Student: The target is a bacterial T9SS C-terminal target domain-containing protein, or possibly one domain of it, and the binder is a nanobody.

The target sequence is: MLSVKPISENIPNEFQLYQNYPNPFNPSTEIKFSIPNDVHVNIRIYNLTGEEVLTLLDEDKTTGYYSIIFEGSNFASGVYFYKLEAGSFSDVKKMVLIK

The starting design is: QVQLVESGGGLVQAGGSLRLSCAASGFTSPILLAAWYRQAPGKEREWVAAIVIDDGLTKYADSVKGRFTISRDNAKNTVYLQMNSLKPEDTAVYYCYVLASRKYWGQGTQVTVSA

The predicted pose of the binder on its target:
């Protein structure tokens, strides 16, 4: 039997939503997150009123580290929030678009 | 357990003032944004005002600019809406909204402005 070990640095131990980079950004930023077990994931963008302005990601993900680009070209400069929901895990971060 | 408790609603004559409060408790994550929405009978819920919690940046709907002021007491995890120069058109149920790890809504407080 072949012994297959996951590399511990390559398998996340927890759900994590990271602060976007660059921040402030113009017009694009990278949002990173980690998924420690298979789950349905969504990432939604909210404006200053608290309204959703974009669903950036809404799909099943396997265990891993992930990155997605938010393109701000069609959005006004200002404060935005991005929310990760993954099973029972949920977190929100603030990002600043300066064009 | 997360709770948002609105208070300060009531009946007031046109031209009067009210101050709404939204006390937040049970949060384990930082609150990033607080807002007030309102819903008049037979109408869609509409945004009124918002405050970004960490830097104090505020924004208002055009219909309330210059009359309403949103503020926050960080030590008490409480958000306020000072409503001055009230009009009958301001009559609605006012809802506290908070964006933290999730979206949270309060149960609402009634504001009635009589002519």
């Amino acid at each position: 039997m072949l012994s297959v070990k996951p590399i511990s640095e390559n398998i996340p131990n927890e759900f994590q939503l990271y602060q976007n980079y660059p921040n402030p950004f113009n017009p694009s930023t990278e949002i990173k997150f980690s998924i420690p077990n298979d789950v349905h994931v969504n990432i939604r963008i909210y404006n200053l009123t608290g309204e959703e302005v974009l669903t950036l990601l809404d799909e099943d993900k396997t265990t891993g580290y992930y990155s997605i680009i938010f393109e701000g070209s069609n959005f006004a400069s200002g404060v935005y929030f991005y929310k990760l929901e993954a099973g029972s895990f949920s977190d929100v971060k603030k990002m600043v678009l300066i064009k | 357990q997360v709770q948002l408790v609105e208070s300060g609603g009531g009946l007031v004559q046109a031209g009067g003032s009210l101050r709404l409060s939204c006390a937040a408790s049970g949060f384990t994550s930082p609150i990033l944004l607080a807002a007030w929405y309102r819903q008049a009978p037979g109408k869609e819920r509409e945004w009124v005002a918002a405050i970004v919690i960490d830097d104090g940046l505020t924004k208002y709907a055009d219909s309330v600019k210059g009359r309403f002021t949103i503020s926050r007491d960080n030590a008490k995890n409480t958000v306020y809406l000072q409503m001055n120069s009230l009009k009958p058109e301001d009559t609605a149920v006012y809802y506290c909204y908070v964006l933290a790890s999730r979206k949270y809504w309060g149960q609402g407080t009634q504001v009635t402005v009589s002519a």

How do they sit together?

Tutor: The nanobody covers several target strands and an adjoining loop. With each chain numbered sequentially, binder L32, L33 and L99 gather around target F81, while binder L33, V52, L57 and K59 lie against target L48. Binder Y37 and Y97 hydrogen-bond to the target loop's backbone, and binder D54 and D55 form salt bridges with target K94. All structures and outcomes here come from computation, not measurement.

Student: What does R to N at position 102, in CDR3, do?

Tutor: It is predicted to improve binding greatly. Arginine hydrogen-bonds to the backbone of target S88 and rests on S90. The shorter, neutral asparagine instead hydrogen-bonds to target K83, and binder K103 leaves target Y46. An amide probably suits the neighborhood of a lysine better than another positive charge does. This mutant becomes the working design.

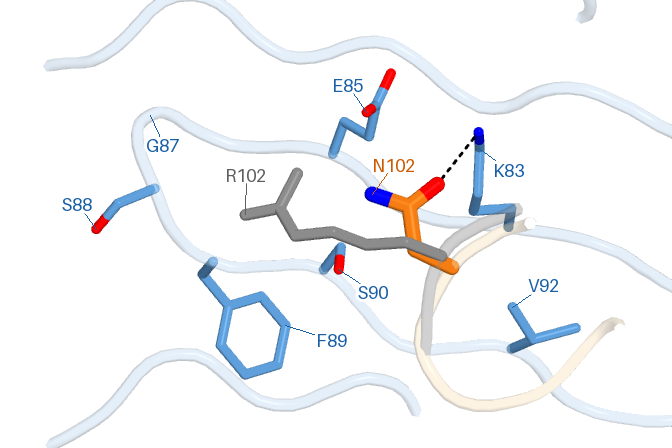
R to N at position 102, with the old side chain in gray, the new in orange, and target residues including K83, S88 and S90 in blue. The close-ups each come from a single predicted structure, whose polar contacts are dashed; the discussion ignores those that don't recur across predictions.

Student: And A to T at position 50, in CDR2?

Tutor: That substitution is predicted to impair binding sharply. Alanine only grazes target L48 and T49, whereas threonine presses on L48 and hydrogen-bonds to its backbone. However, binder L32 loses target K93, binder L99 loses target V92, and binder S101 loses its backbone bond to target D91. The branched side chain may nudge the whole nanobody out of position.

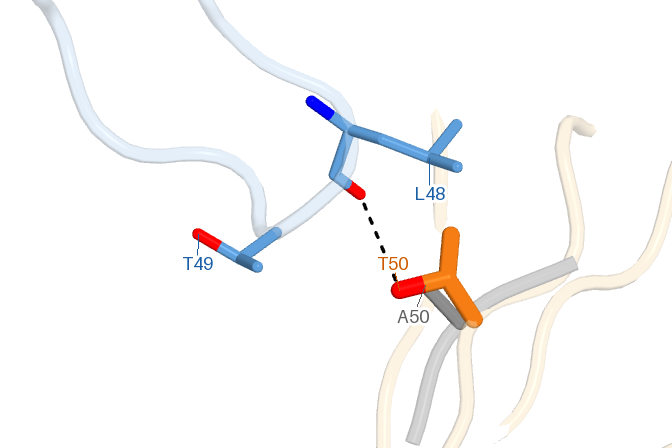
A to T at position 50, beside target L48 and T49.

Student: How about L to I at position 33, in CDR1?

Tutor: Although the two are isomers, the swap is predicted to impair binding severely. Leucine lies against both target L48 and F81. The mutant has no reliable modelled placement, so its contacts are unknown, but branching next to the backbone may fit poorly here.

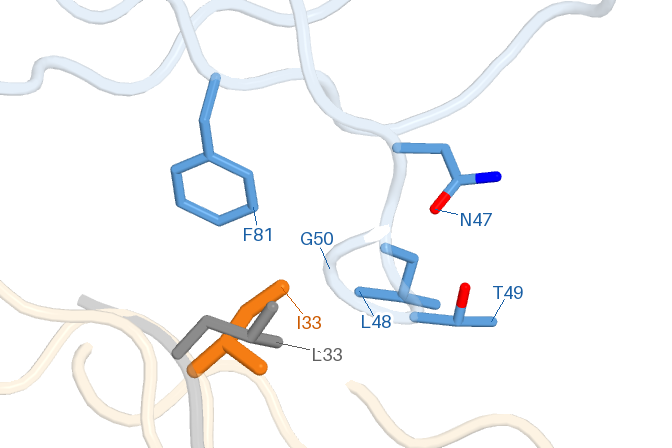
L to I at position 33, with target L48 and F81.

Student: What about L to V at position 33?

Tutor: Valine is also predicted to impair binding severely, again with no trustworthy arrangement of the complex. Both replacements are hydrophobic, which suggests that spanning target L48 and F81 takes leucine's particular reach and shape.

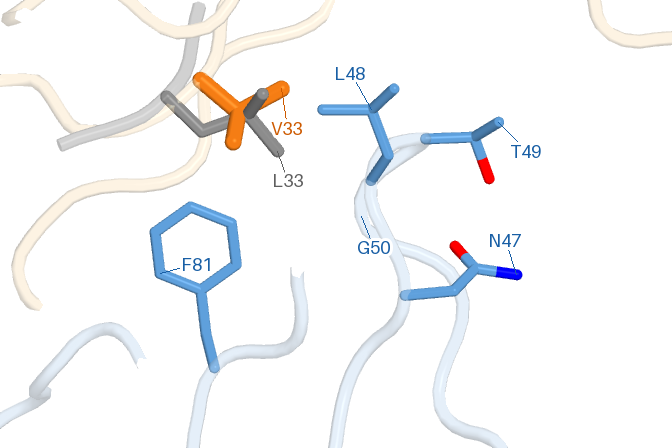
L to V at position 33, with target L48 and F81.

Student: What happens with A to I at position 100, in CDR3?

Tutor: It is predicted to impair binding greatly. Alanine just brushes target V92, and the isoleucine mutant cannot be placed with confidence. Extra bulk might disturb the shape of CDR3, though there are no new contacts to confirm that.

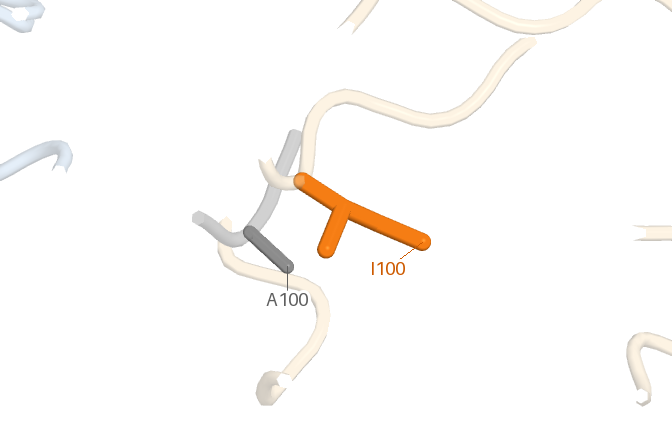
A to I at position 100, with no target residue near enough to be drawn.

Student: And V to A at position 52, in CDR2?

Tutor: Trimming this side chain is predicted to impair binding heavily. In the working design, valine only lightly touches target L48, V79 and K94, yet with alanine the docking becomes uncertain. Such faint contacts hardly explain the loss; perhaps valine supports the surrounding binder residues.

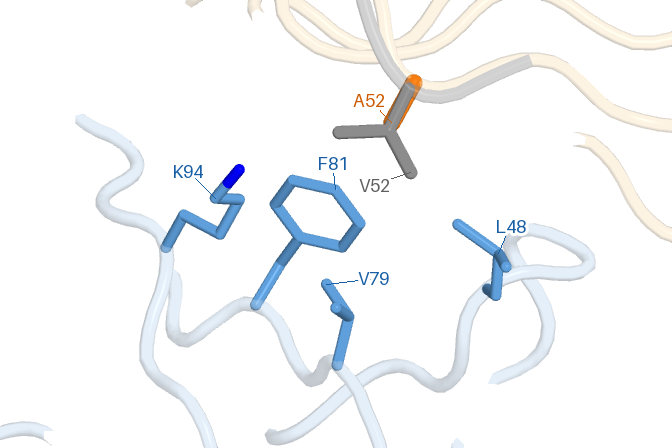
V to A at position 52, among target L48, V79, F81 and K94.

Student: What does L to F at position 32, in CDR1, give?

Tutor: A mutant that is predicted to impair binding strongly. Leucine meets target F81, V92 and K93, and phenylalanine lets go of K93. Binder L57 also comes off target L48, binder L99 comes off target V92, and the backbone bond from binder S101 to target D91 disappears. The ring seems too bulky to let the other residues settle.

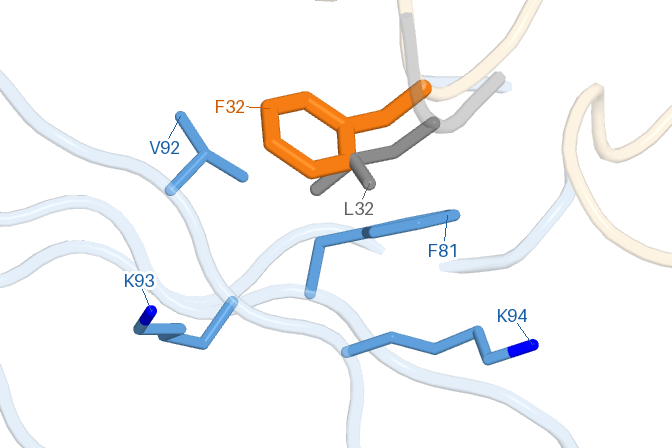
L to F at position 32, against target F81, V92 and K93.

Student: How does N to H at position 102 fare?

Tutor: Histidine is predicted to impair binding. Asparagine's hydrogen bond to target K83 is gone, and the ring merely skims target E85 and S90. Binder S101 settles on target S90 but loses its backbone bond to D91, and binder L57 leaves target L48. The ring probably cannot place an acceptor where the amide does, so N102 stays.

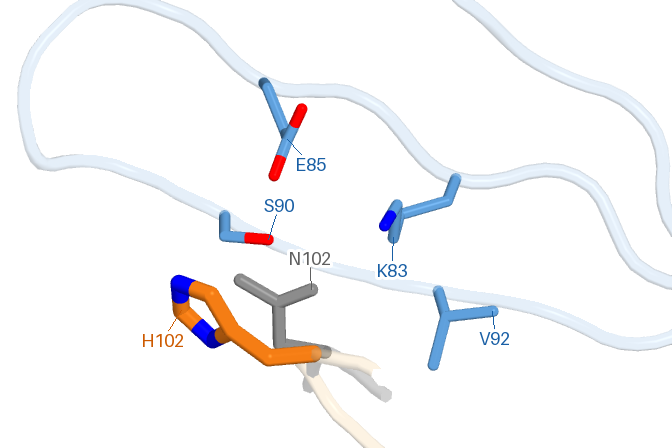
N to H at position 102, near target K83, E85 and S90.

Student: And L to V at position 99, in CDR3?

Tutor: This is predicted to impair binding by a wide margin. Leucine reaches target Y46, F81 and V92, while the valine mutant yields no dependable complex. A shorter side chain likely leaves that hydrophobic patch poorly covered.

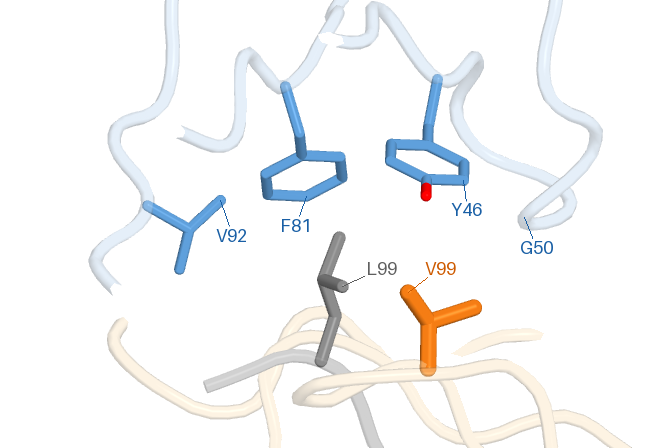
L to V at position 99, facing target Y46, F81 and V92.

Student: What about A to S at position 50?

Tutor: Serine is predicted to improve binding, and it joins N102 in the working design. Alanine's faint touch on the target loop becomes a hydrogen bond to the backbone of L48. Binder K103 regains target Y46 as binder L99 releases it. Threonine makes the same bond and fares badly, so the site appears to welcome a hydroxyl but lack room for the added methyl.

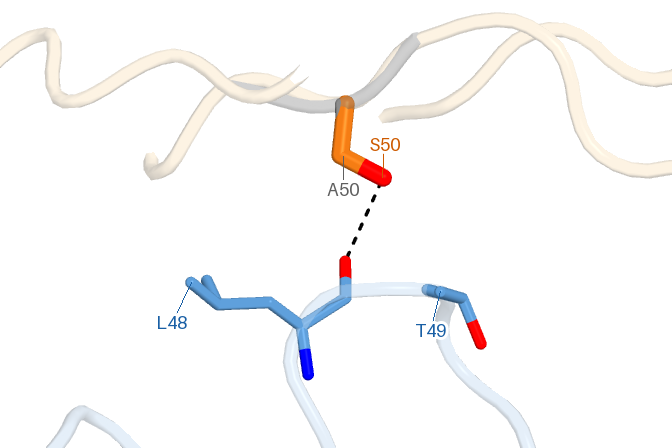
A to S at position 50, beside target L48 and T49.

Student: What comes of S to D at position 101, in CDR3?

Tutor: Predicted binding is essentially unchanged. Either residue uses its backbone to hydrogen-bond with target S90 and D91, which plausibly explains why the side chain matters little. The working design keeps serine.

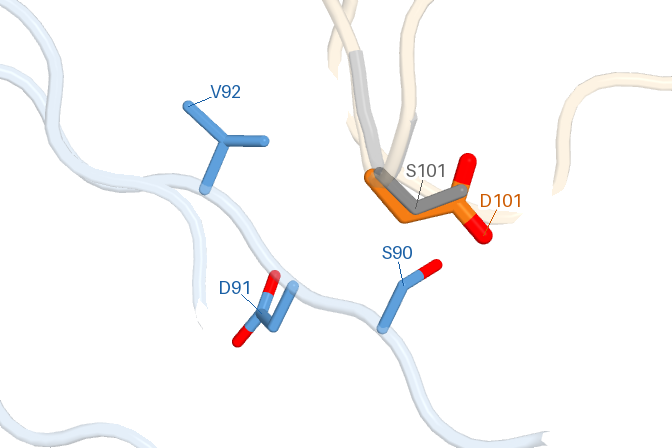
S to D at position 101, alongside target S90, D91 and V92.

Student: And P to S at position 30, in CDR1?

Tutor: It leaves predicted binding about the same. Neither residue makes lasting contact with the target, and the loop apparently does not depend on proline's rigidity. The substitution is not carried forward.

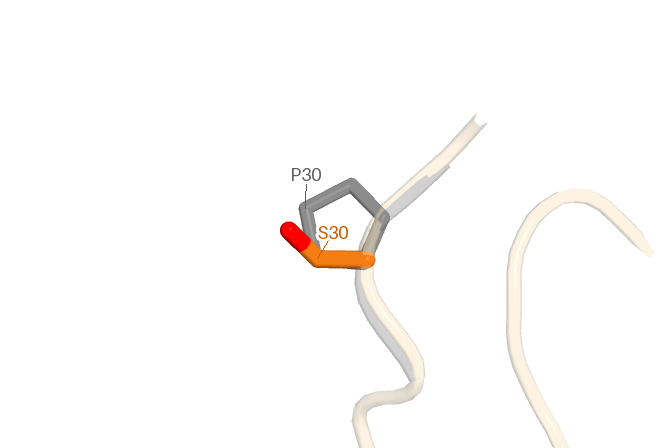
P to S at position 30, with no target residue close enough to show.

Student: How about L to V at position 32?

Tutor: Binding is expected to stay roughly level. Valine holds target F81 and V92 but misses K93, and binder N102 loses its bond to target K83. In exchange, binder V52, L99 and S101 gain packing on target F81, Y46 and S90, respectively. The gains may offset the losses, and leucine remains.

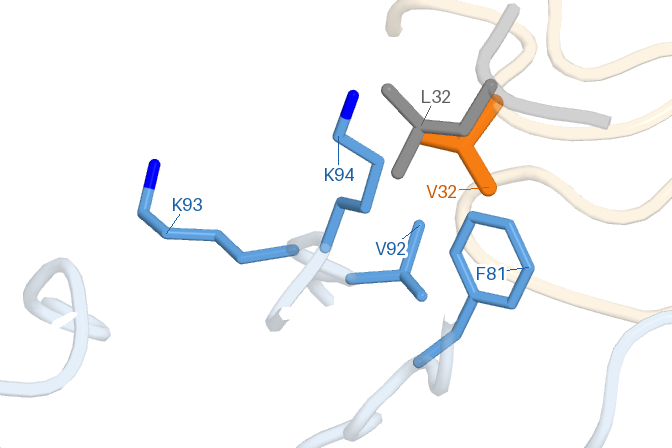
L to V at position 32, against target F81, V92 and K93.

Student: What does A to F at position 100 do?

Tutor: Phenylalanine is predicted to impair binding greatly. Like alanine, it scarcely reaches target V92, so the contacts do not account for the result. As with isoleucine, the cost may lie in fitting a large side chain into the binder's own loop.

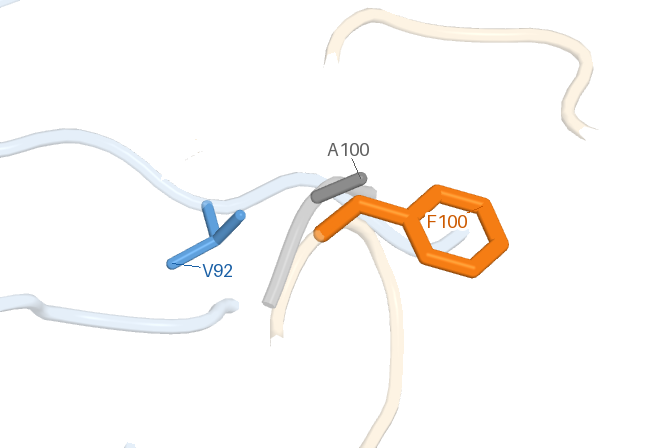
A to F at position 100, near target V92.

Student: And L to Y at position 32?

Tutor: This one is predicted to impair binding. Tyrosine keeps target F81 and V92 but gives up K93. Binder L99 trades target V92 for Y46, and binder N102 no longer bonds to target K83. Valine also misses K93 without harm, so the likelier problem is aromatic bulk: both rings cost binder L99 its contact with target V92.

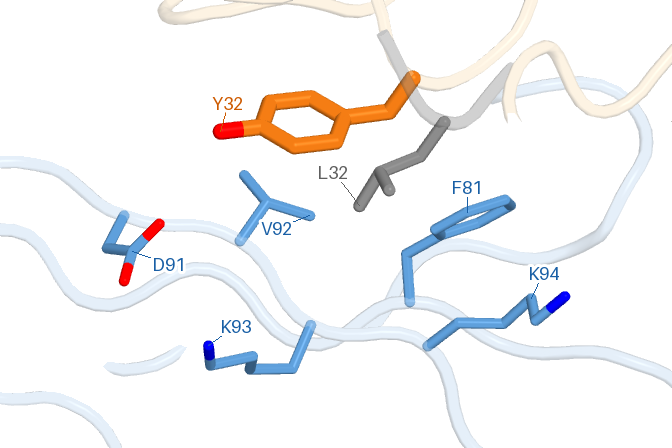
L to Y at position 32, with target F81, V92 and K93.

Student: What about A to T at position 100?

Tutor: Threonine is predicted to impair binding. Contact with target V92 stays marginal, while the hydrogen bond from binder N102 to target K83 is lost. Polar, aliphatic and aromatic replacements all fall behind alanine, which points to size as the difficulty.

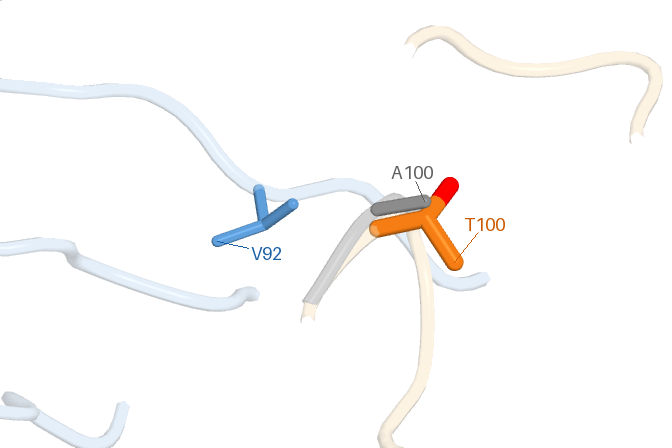
A to T at position 100, near target V92.

Student: How does D to M at position 55, in CDR2, fare?

Tutor: It is predicted to improve binding, and the working design takes it on. Aspartate's salt bridge with target K94 gives way to methionine lying against both V79 and K94, and binder V52 now packs against that lysine too. Lysine has a long hydrocarbon stem, so covering it may be worth more than another acid while binder D54 still pairs with the charge.

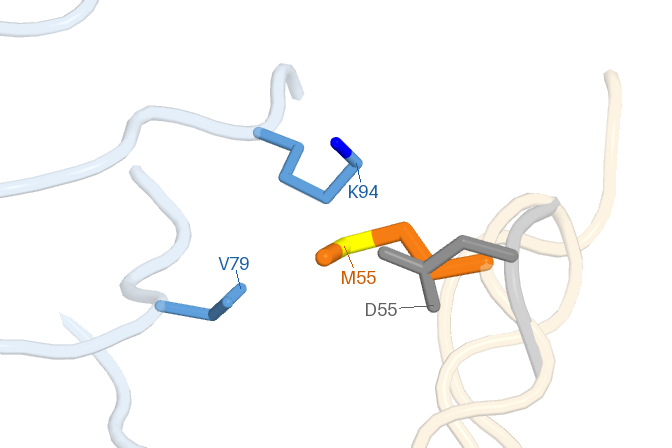
D to M at position 55, beside target V79 and K94.

Student: Which design comes out best overall?

Tutor: The one combining R to N at position 102, A to S at position 50 and D to M at position 55. It is predicted to bind far better than the starting design, and its interface is modelled with confidence.

Its sequence is: QVQLVESGGGLVQAGGSLRLSCAASGFTSPILLAAWYRQAPGKEREWVASIVIDMGLTKYADSVKGRFTISRDNAKNTVYLQMNSLKPEDTAVYYCYVLASNKYWGQGTQVTVSA

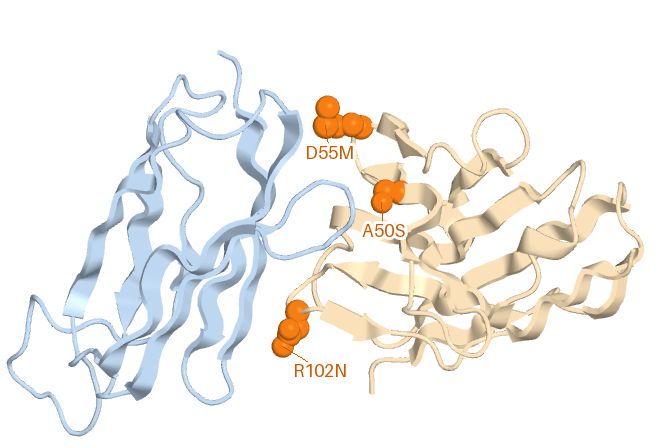
The whole final complex, with the target in pale blue, the binder in pale orange and the side chains that differ from the start as orange spheres.

Student: So what does this target want from a binder?

Tutor: The predictions favor aliphatic side chains fitted around target F81, L48 and V92. That means leucine at binder positions 33 and 99, leucine or valine at 32, and valine rather than alanine at 52.

Around that core, they favor compact polar groups: serine at binder position 50 for the backbone of target L48, and asparagine at 102 for target K83 and S90. Binder Y37 and Y97 hold the target loop, though no mutant tests them, and position 101 works through its backbone. At target K94, the preferred pairing is binder D54 for the charge and M55 for the nonpolar surface extending to target V79.

The things to avoid in the binder are aromatic rings at 32, branching next to the backbone at 33, 50 and 99, arginine or histidine at 102, and side chains bulkier than alanine at 100.